A tyrosine in a loop of the target, a DUF982 domain-containing protein from Rhizobiaceae, lies where all three heavy-chain binding loops of the starting antibody Fv converge. Every verdict on binding here derives from a prediction about the interface, so structures and outcomes alike are computed rather than measured.

Target sequence: MLSVIWDNALAILLPGMPRAMEIKDPRNAMFVLAEKWPVTYGRAFQRALAFCAKAIEGKCSPSKARLAFLAAAREANVVVVR

Starting design: VH: QVQLVQSGAEVKKPGSSVKVSCKASGGSFRNSVFSWVRQAPGQGLEWMGWIYPKDGDTNYAQKFQGRVIITADESSNTAYMELNSLKSEDTAVYYCAKSPARRKSGSEDDTRQAFQIWGQGTMVTVSS VL: DIVLTQTPLSLPVSLGDQASISCRSSQSNPIFQFLSSVHWYLQKPGQSPKLLIYKVSNRASGVPDRFSGSGSGTDFTLKISRVEAEDLGVYFCSQVNLLSPTTFGAGTKLELK

Residues are numbered sequentially along each chain, which makes this tyrosine target Tyr41. Heavy-chain Val33, Trp50, Tyr52, Ala101 and Gln113 surround it, while CDR-H3 also hydrogen-bonds to the neighboring target backbone. The light chain rests on a largely nonpolar helical surface that includes target Met30, Ala34, Leu49 and Ala50. This design is the current lead until a candidate is predicted to surpass it.

## Candidate 1: exchanging basic residues

Heavy-chain Lys104Arg is predicted to be neutral. Neither side chain holds a steady contact with the target from this CDR-H3 position, and the charge is unchanged. The replacement is not kept.

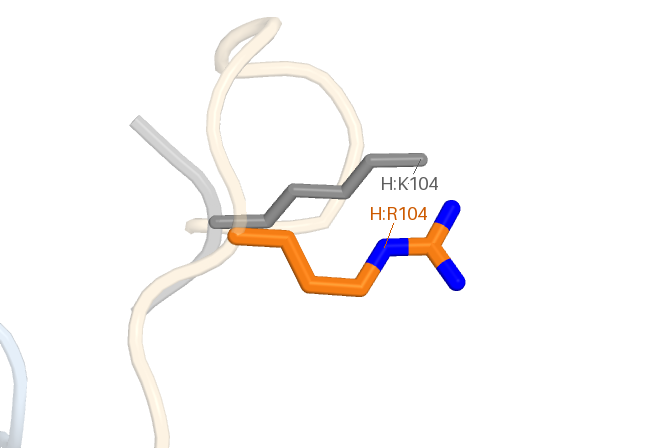
Heavy-chain Lys104Arg is shown with the old side chain gray and the new one orange; target residues, blue in close-ups, are too distant to appear here. The close-ups each come from a single predicted structure, whose polar contacts are dashed; only those that persist from model to model count as bonds in the text.

## Candidate 2: aromatic and aliphatic contacts

Heavy-chain Trp50Tyr/light-chain Leu99Met leaves predicted binding about the same. The smaller ring still meets target Tyr41, and the methionine preserves contact with target Leu49 and Ala50 while reaching Ala53. The backbone of heavy-chain Gly56 also gains a hydrogen bond to target Arg43. Both replacements seem to do much the same work as the originals, which stay.

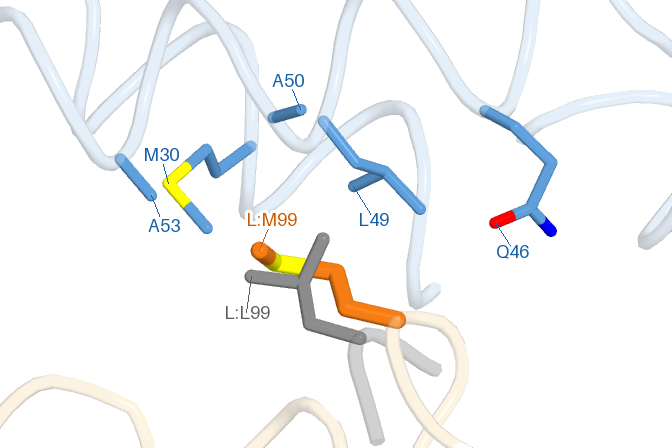
Light-chain Leu99Met is shown with target Met30, Gln46, Leu49, Ala50 and Ala53.

## Candidate 3: CDR-H3 and CDR-L1

Heavy-chain Arg103Ser/light-chain Phe34Leu is predicted to impair binding. Serine keeps the main-chain hydrogen bond with target Pro38, but lacks arginine's bonds to the backbone of target Ala34 and Trp37 and its packing against Glu35 and Pro38. Leucine touches only target Met30, where phenylalanine also covers Phe31 and Ala34. Elsewhere, heavy-chain Arg112 loses its salt bridge to target Glu35. Shorter reach at either position could account for the result, and the pair is dropped.

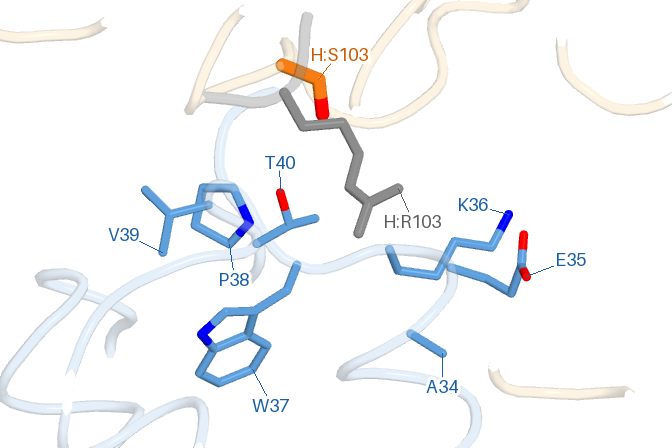
Heavy-chain Arg103Ser is shown beside the target segment from Ala34 to Thr40.

## Candidate 4: beside the target loop

The calculation is indifferent to heavy-chain Arg102Tyr. Either residue merely grazes target Pro38 and Val39, which may be why trading a charge for an aromatic ring matters so little. The current lead stands.

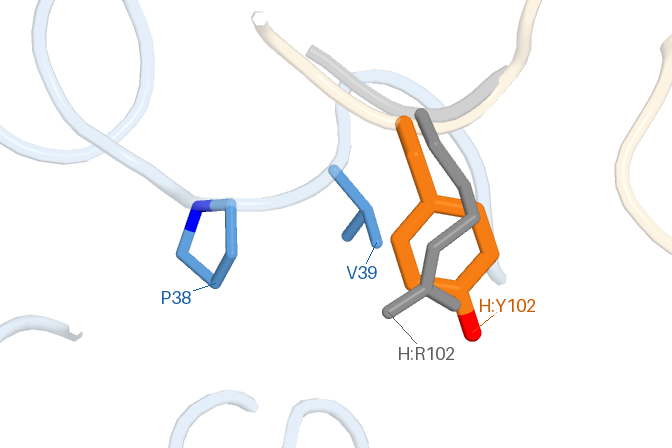
Heavy-chain Arg102Tyr is shown near target Pro38 and Val39.

## Candidate 5: CDR-H2 and CDR-L1

Heavy-chain Asp55Ser/light-chain Leu35Ile is predicted to be neutral and is not adopted. Serine removes a negative charge near target Glu75, but the hydrogen bonds with target Arg43 disappear too. Isoleucine stays against target Met30 and adds Leu49. Gains and losses may cancel, or each may simply be small.

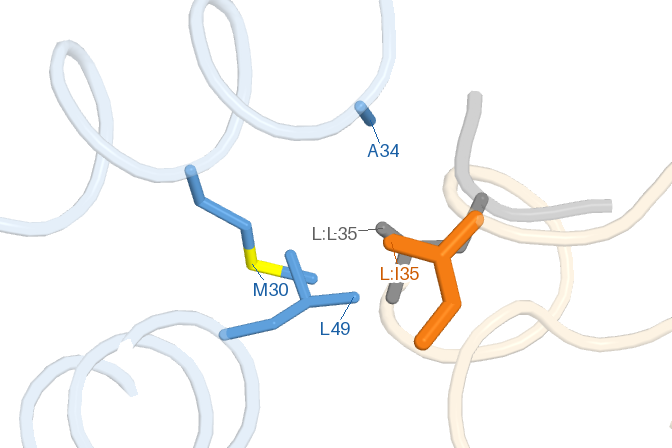
Light-chain Leu35Ile is shown with target Met30, Ala34 and Leu49.

## Candidate 6: near the base of CDR-H3

Heavy-chain Gln113Arg is favored by the calculation and enters the current lead. Like glutamine, arginine hydrogen-bonds to the backbone of target Thr40 and lies against Tyr41. Its longer side chain also bonds to target Gln46, which gains a further hydrogen bond from the backbone of light-chain Leu98. The likely advantage is that arginine engages the adjacent helix without giving up the loop.

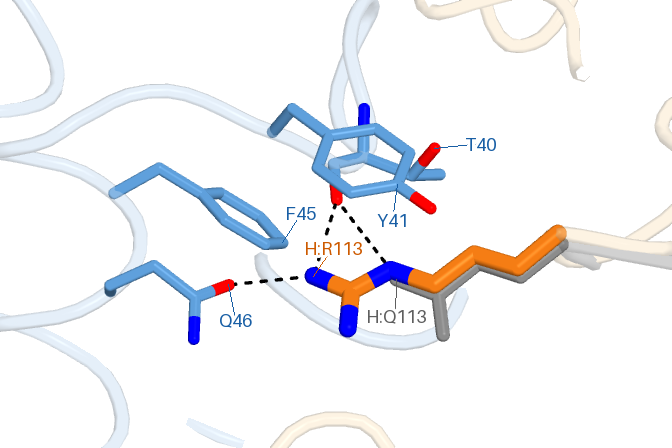
Heavy-chain Gln113Arg is shown with target Thr40, Tyr41, Phe45 and Gln46.

## Candidate 7: an aspartate in CDR-H2

With heavy-chain Asp57Ser, predicted binding is essentially unchanged. In the current lead, the aspartate forms a salt bridge with target Arg43; serine touches that residue without pairing with its charge. The bridge therefore appears to contribute little, as is common where water competes for charged groups. Aspartate is retained.

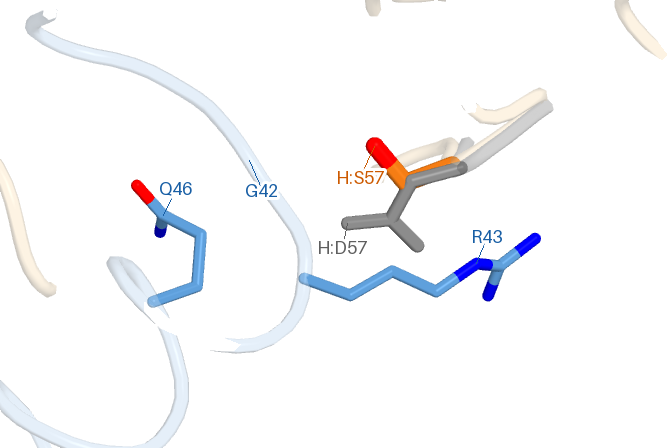
Heavy-chain Asp57Ser is shown with target Gly42, Arg43 and Gln46.

## Candidate 8: CDR-H1 and CDR-H3

Heavy-chain Val33Ala/Gly106Tyr is predicted to improve binding, and both replacements are carried forward. Alanine maintains the contact with target Tyr41. Where glycine has no steady partner, tyrosine lies across target Leu14, Gly16, Met17 and Pro18 and forms a backbone-to-backbone hydrogen bond with Pro15.

Other contacts adjust: light-chain Asn29 gains a hydrogen bond to target Glu57, while heavy-chain Ala101 and Arg103 lose some of theirs. Recruiting a second target loop is a plausible source of the benefit, although the shares of the two replacements cannot be separated.

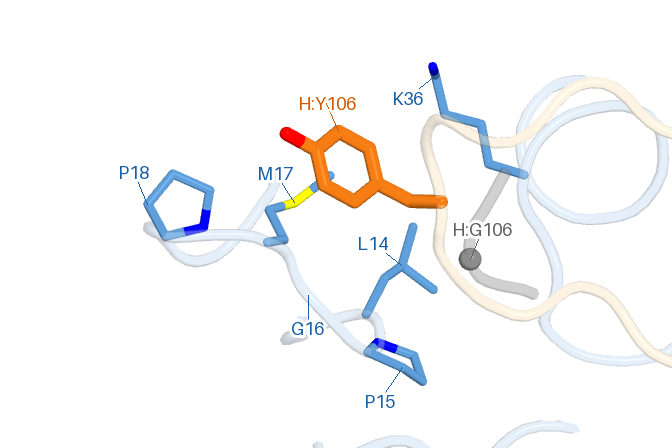
Heavy-chain Gly106Tyr is shown with target Leu14 through Pro18 and Lys36, the old binder superimposed on the new pose.

## Candidate 9: two arginines

Heavy-chain Gly56Arg/Ser99Arg is strongly disfavored by the calculation. The original residues only brush target Arg43 and Tyr41, respectively. Heavy-chain Arg56 finds no stable partner, while heavy-chain Arg99 hydrogen-bonds to target Thr40. Meanwhile, target Tyr41 loses its packing with heavy-chain Ala33 and Trp50. Added bulk or charge may disturb the enclosure around that tyrosine, but either replacement could be responsible. Neither is kept.

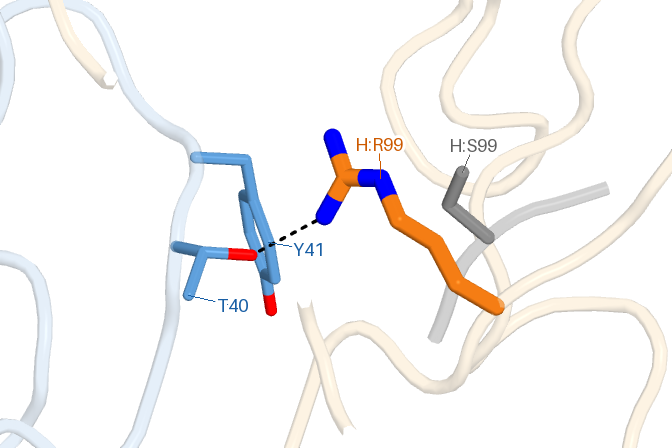
Heavy-chain Ser99Arg is shown with target Thr40 and Tyr41.

## Candidate 10: a longer acidic side chain

For heavy-chain Asp110Glu, the predicted effect is neutral. Aspartate skims target Ala34 and Thr40, whereas glutamate settles against Thr40. Contacts elsewhere are both gained and lost, with no evident net benefit, so the current lead is unchanged.

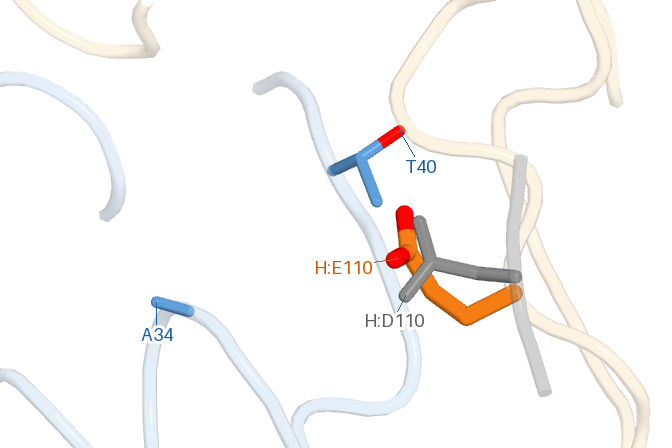
Heavy-chain Asp110Glu is shown with target Ala34 and Thr40.

## Candidate 11: a ring in CDR-L3

Light-chain Leu99Tyr is predicted to be highly deleterious. Leucine sits against target Leu49 and Ala50, but tyrosine makes no lasting contact. Light-chain Asn29 also loses its bond to target Glu57, and light-chain Ile31 leaves target Met30 and Ala53. The rigid ring probably fits poorly on a surface that accommodates leucine or flexible methionine. Leucine stays.

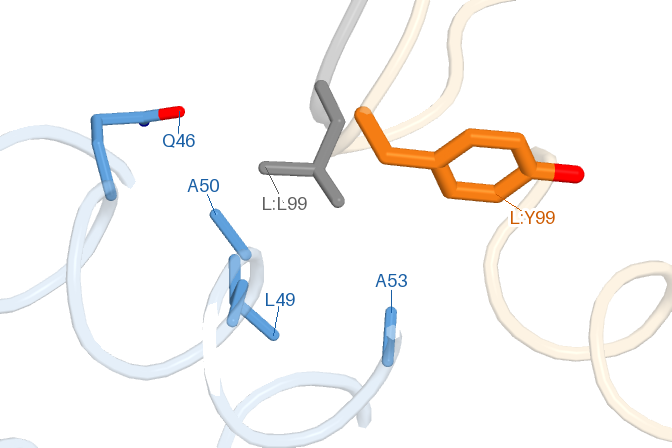
Light-chain Leu99Tyr is shown with target Gln46, Leu49, Ala50 and Ala53.

## Candidate 12: a methyl group in CDR-H2

Heavy-chain Gly56Ala is neither favored nor disfavored by the calculation. Alanine, like glycine, makes only glancing contact with target Arg43, so its methyl group appears to have little to do. It is not carried forward.

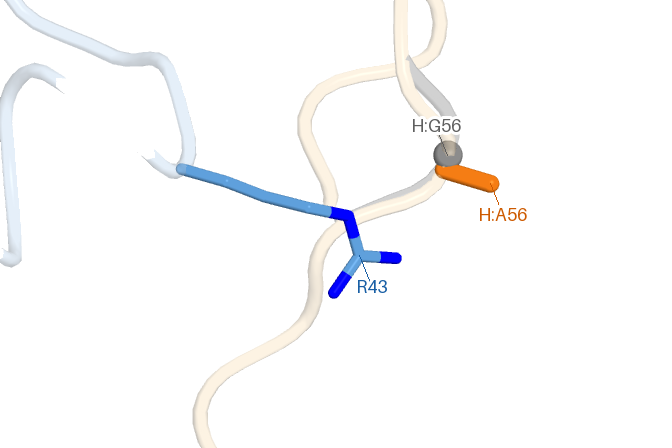
Heavy-chain Gly56Ala is shown near target Arg43.

## Candidate 13: charge changes in both chains

Heavy-chain Asp55Gly/light-chain Leu99Arg is predicted to impair binding severely. Glycine gives up the hydrogen bonds with target Arg43, and arginine touches target Leu49 but no longer Ala50. The binder shifts its pose, and heavy-chain Ala33 and Trp50 part from target Tyr41. Since the same hydrogen bonds vanish without penalty in candidate 5, suspicion falls on placing a charge against a nonpolar patch, though glycine's flexibility may also contribute. Both replacements are discarded.

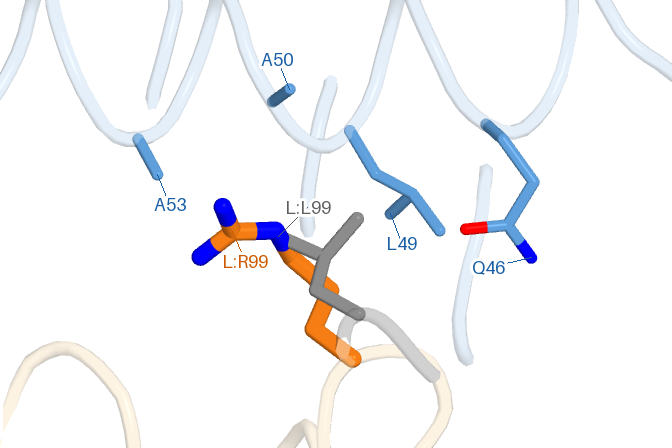
Light-chain Leu99Arg is shown with target Gln46, Leu49, Ala50 and Ala53.

## Candidate 14: a branched residue in CDR-H3

Heavy-chain Tyr106Val makes no appreciable difference to predicted binding. Valine preserves the main-chain bond with target Pro15 and the contacts with Leu14 and Met17, while exchanging Gly16 and Pro18 for Lys36. An aromatic ring thus seems unnecessary here, although the current lead keeps its tyrosine.

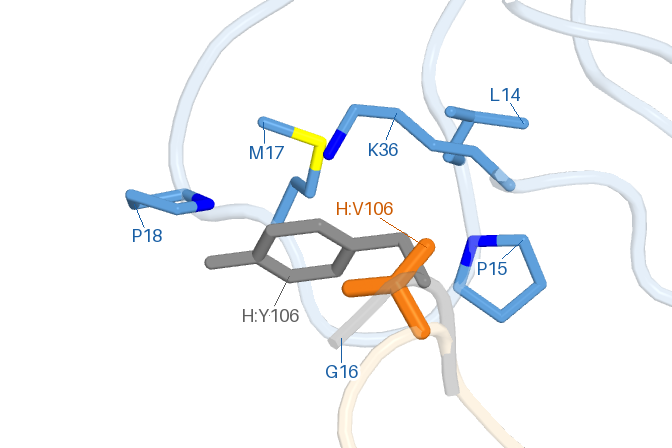
Heavy-chain Tyr106Val is shown with target Leu14 through Pro18 and Lys36.

## Candidate 15: a hydroxyl group in CDR-H2

Heavy-chain Gly56Thr is predicted to be neutral. Threonine remains at the fringe of target Arg43, just as glycine and alanine do, suggesting a position that accepts small residues without using them. Glycine remains.

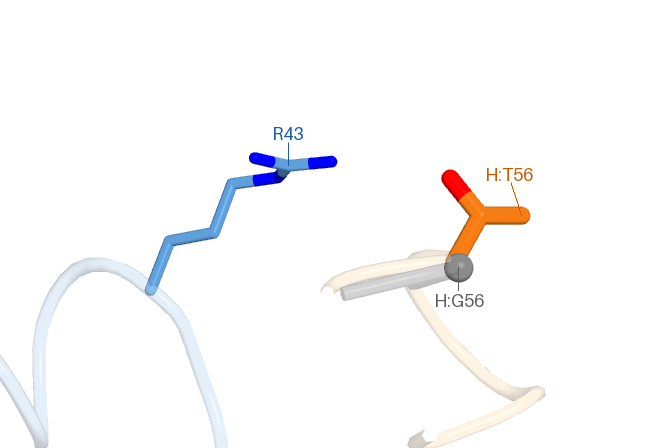
Heavy-chain Gly56Thr is shown near target Arg43.

## The resulting design

The best design overall is candidate 8, which carries heavy-chain Val33Ala/Gly106Tyr/Gln113Arg and the original light chain. It is predicted to bind far better than the start, and its interface is modelled with confidence.

Final design: VH: QVQLVQSGAEVKKPGSSVKVSCKASGGSFRNSAFSWVRQAPGQGLEWMGWIYPKDGDTNYAQKFQGRVIITADESSNTAYMELNSLKSEDTAVYYCAKSPARRKSYSEDDTRRAFQIWGQGTMVTVSS VL: DIVLTQTPLSLPVSLGDQASISCRSSQSNPIFQFLSSVHWYLQKPGQSPKLLIYKVSNRASGVPDRFSGSGSGTDFTLKISRVEAEDLGVYFCSQVNLLSPTTFGAGTKLELK

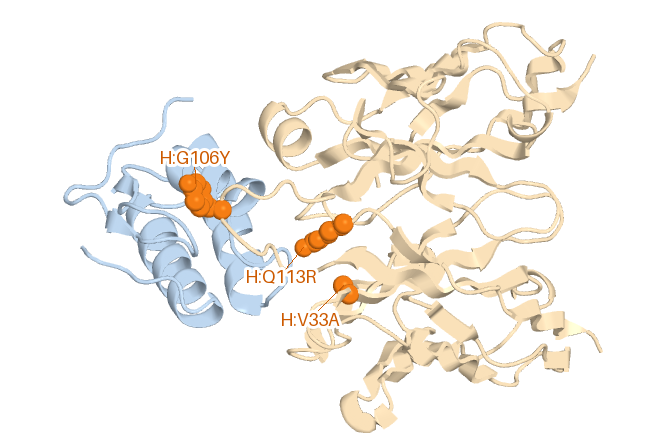
The final complex is shown with the target pale blue, the binder pale orange and the side chains that differ from the start as orange spheres.

## What the target asks of a binder

The predictions favor keeping target Tyr41 enclosed by small residues at heavy-chain 33 and 101 and aromatic ones at heavy-chain 50 and 52. Long hydrogen-bond donors suit its surroundings: heavy-chain Arg113 links target Thr40 to Gln46, and heavy-chain Arg103 reaches the backbone of target Trp37. At heavy-chain 106, tyrosine and valine serve about equally, covering target Leu14 and Met17 while the main chain bonds to Pro15.

On the target helices, the favored designs present nonpolar side chains, notably light-chain Phe34 over target Met30 and Phe31, and light-chain Leu99 against target Leu49 and Ala50. Methionine also appears acceptable at light-chain 99, whereas the calculation argues strongly against tyrosine.

With less certainty, because they occur only in pairs, the predictions also discourage arginine at light-chain 99, arginines at heavy-chain 56 and 99 together, and shortening both heavy-chain Arg103 and light-chain Phe34. The single replacements at the margins, heavy-chain 56, 57, 102, 104 and 110, offer no predicted gain.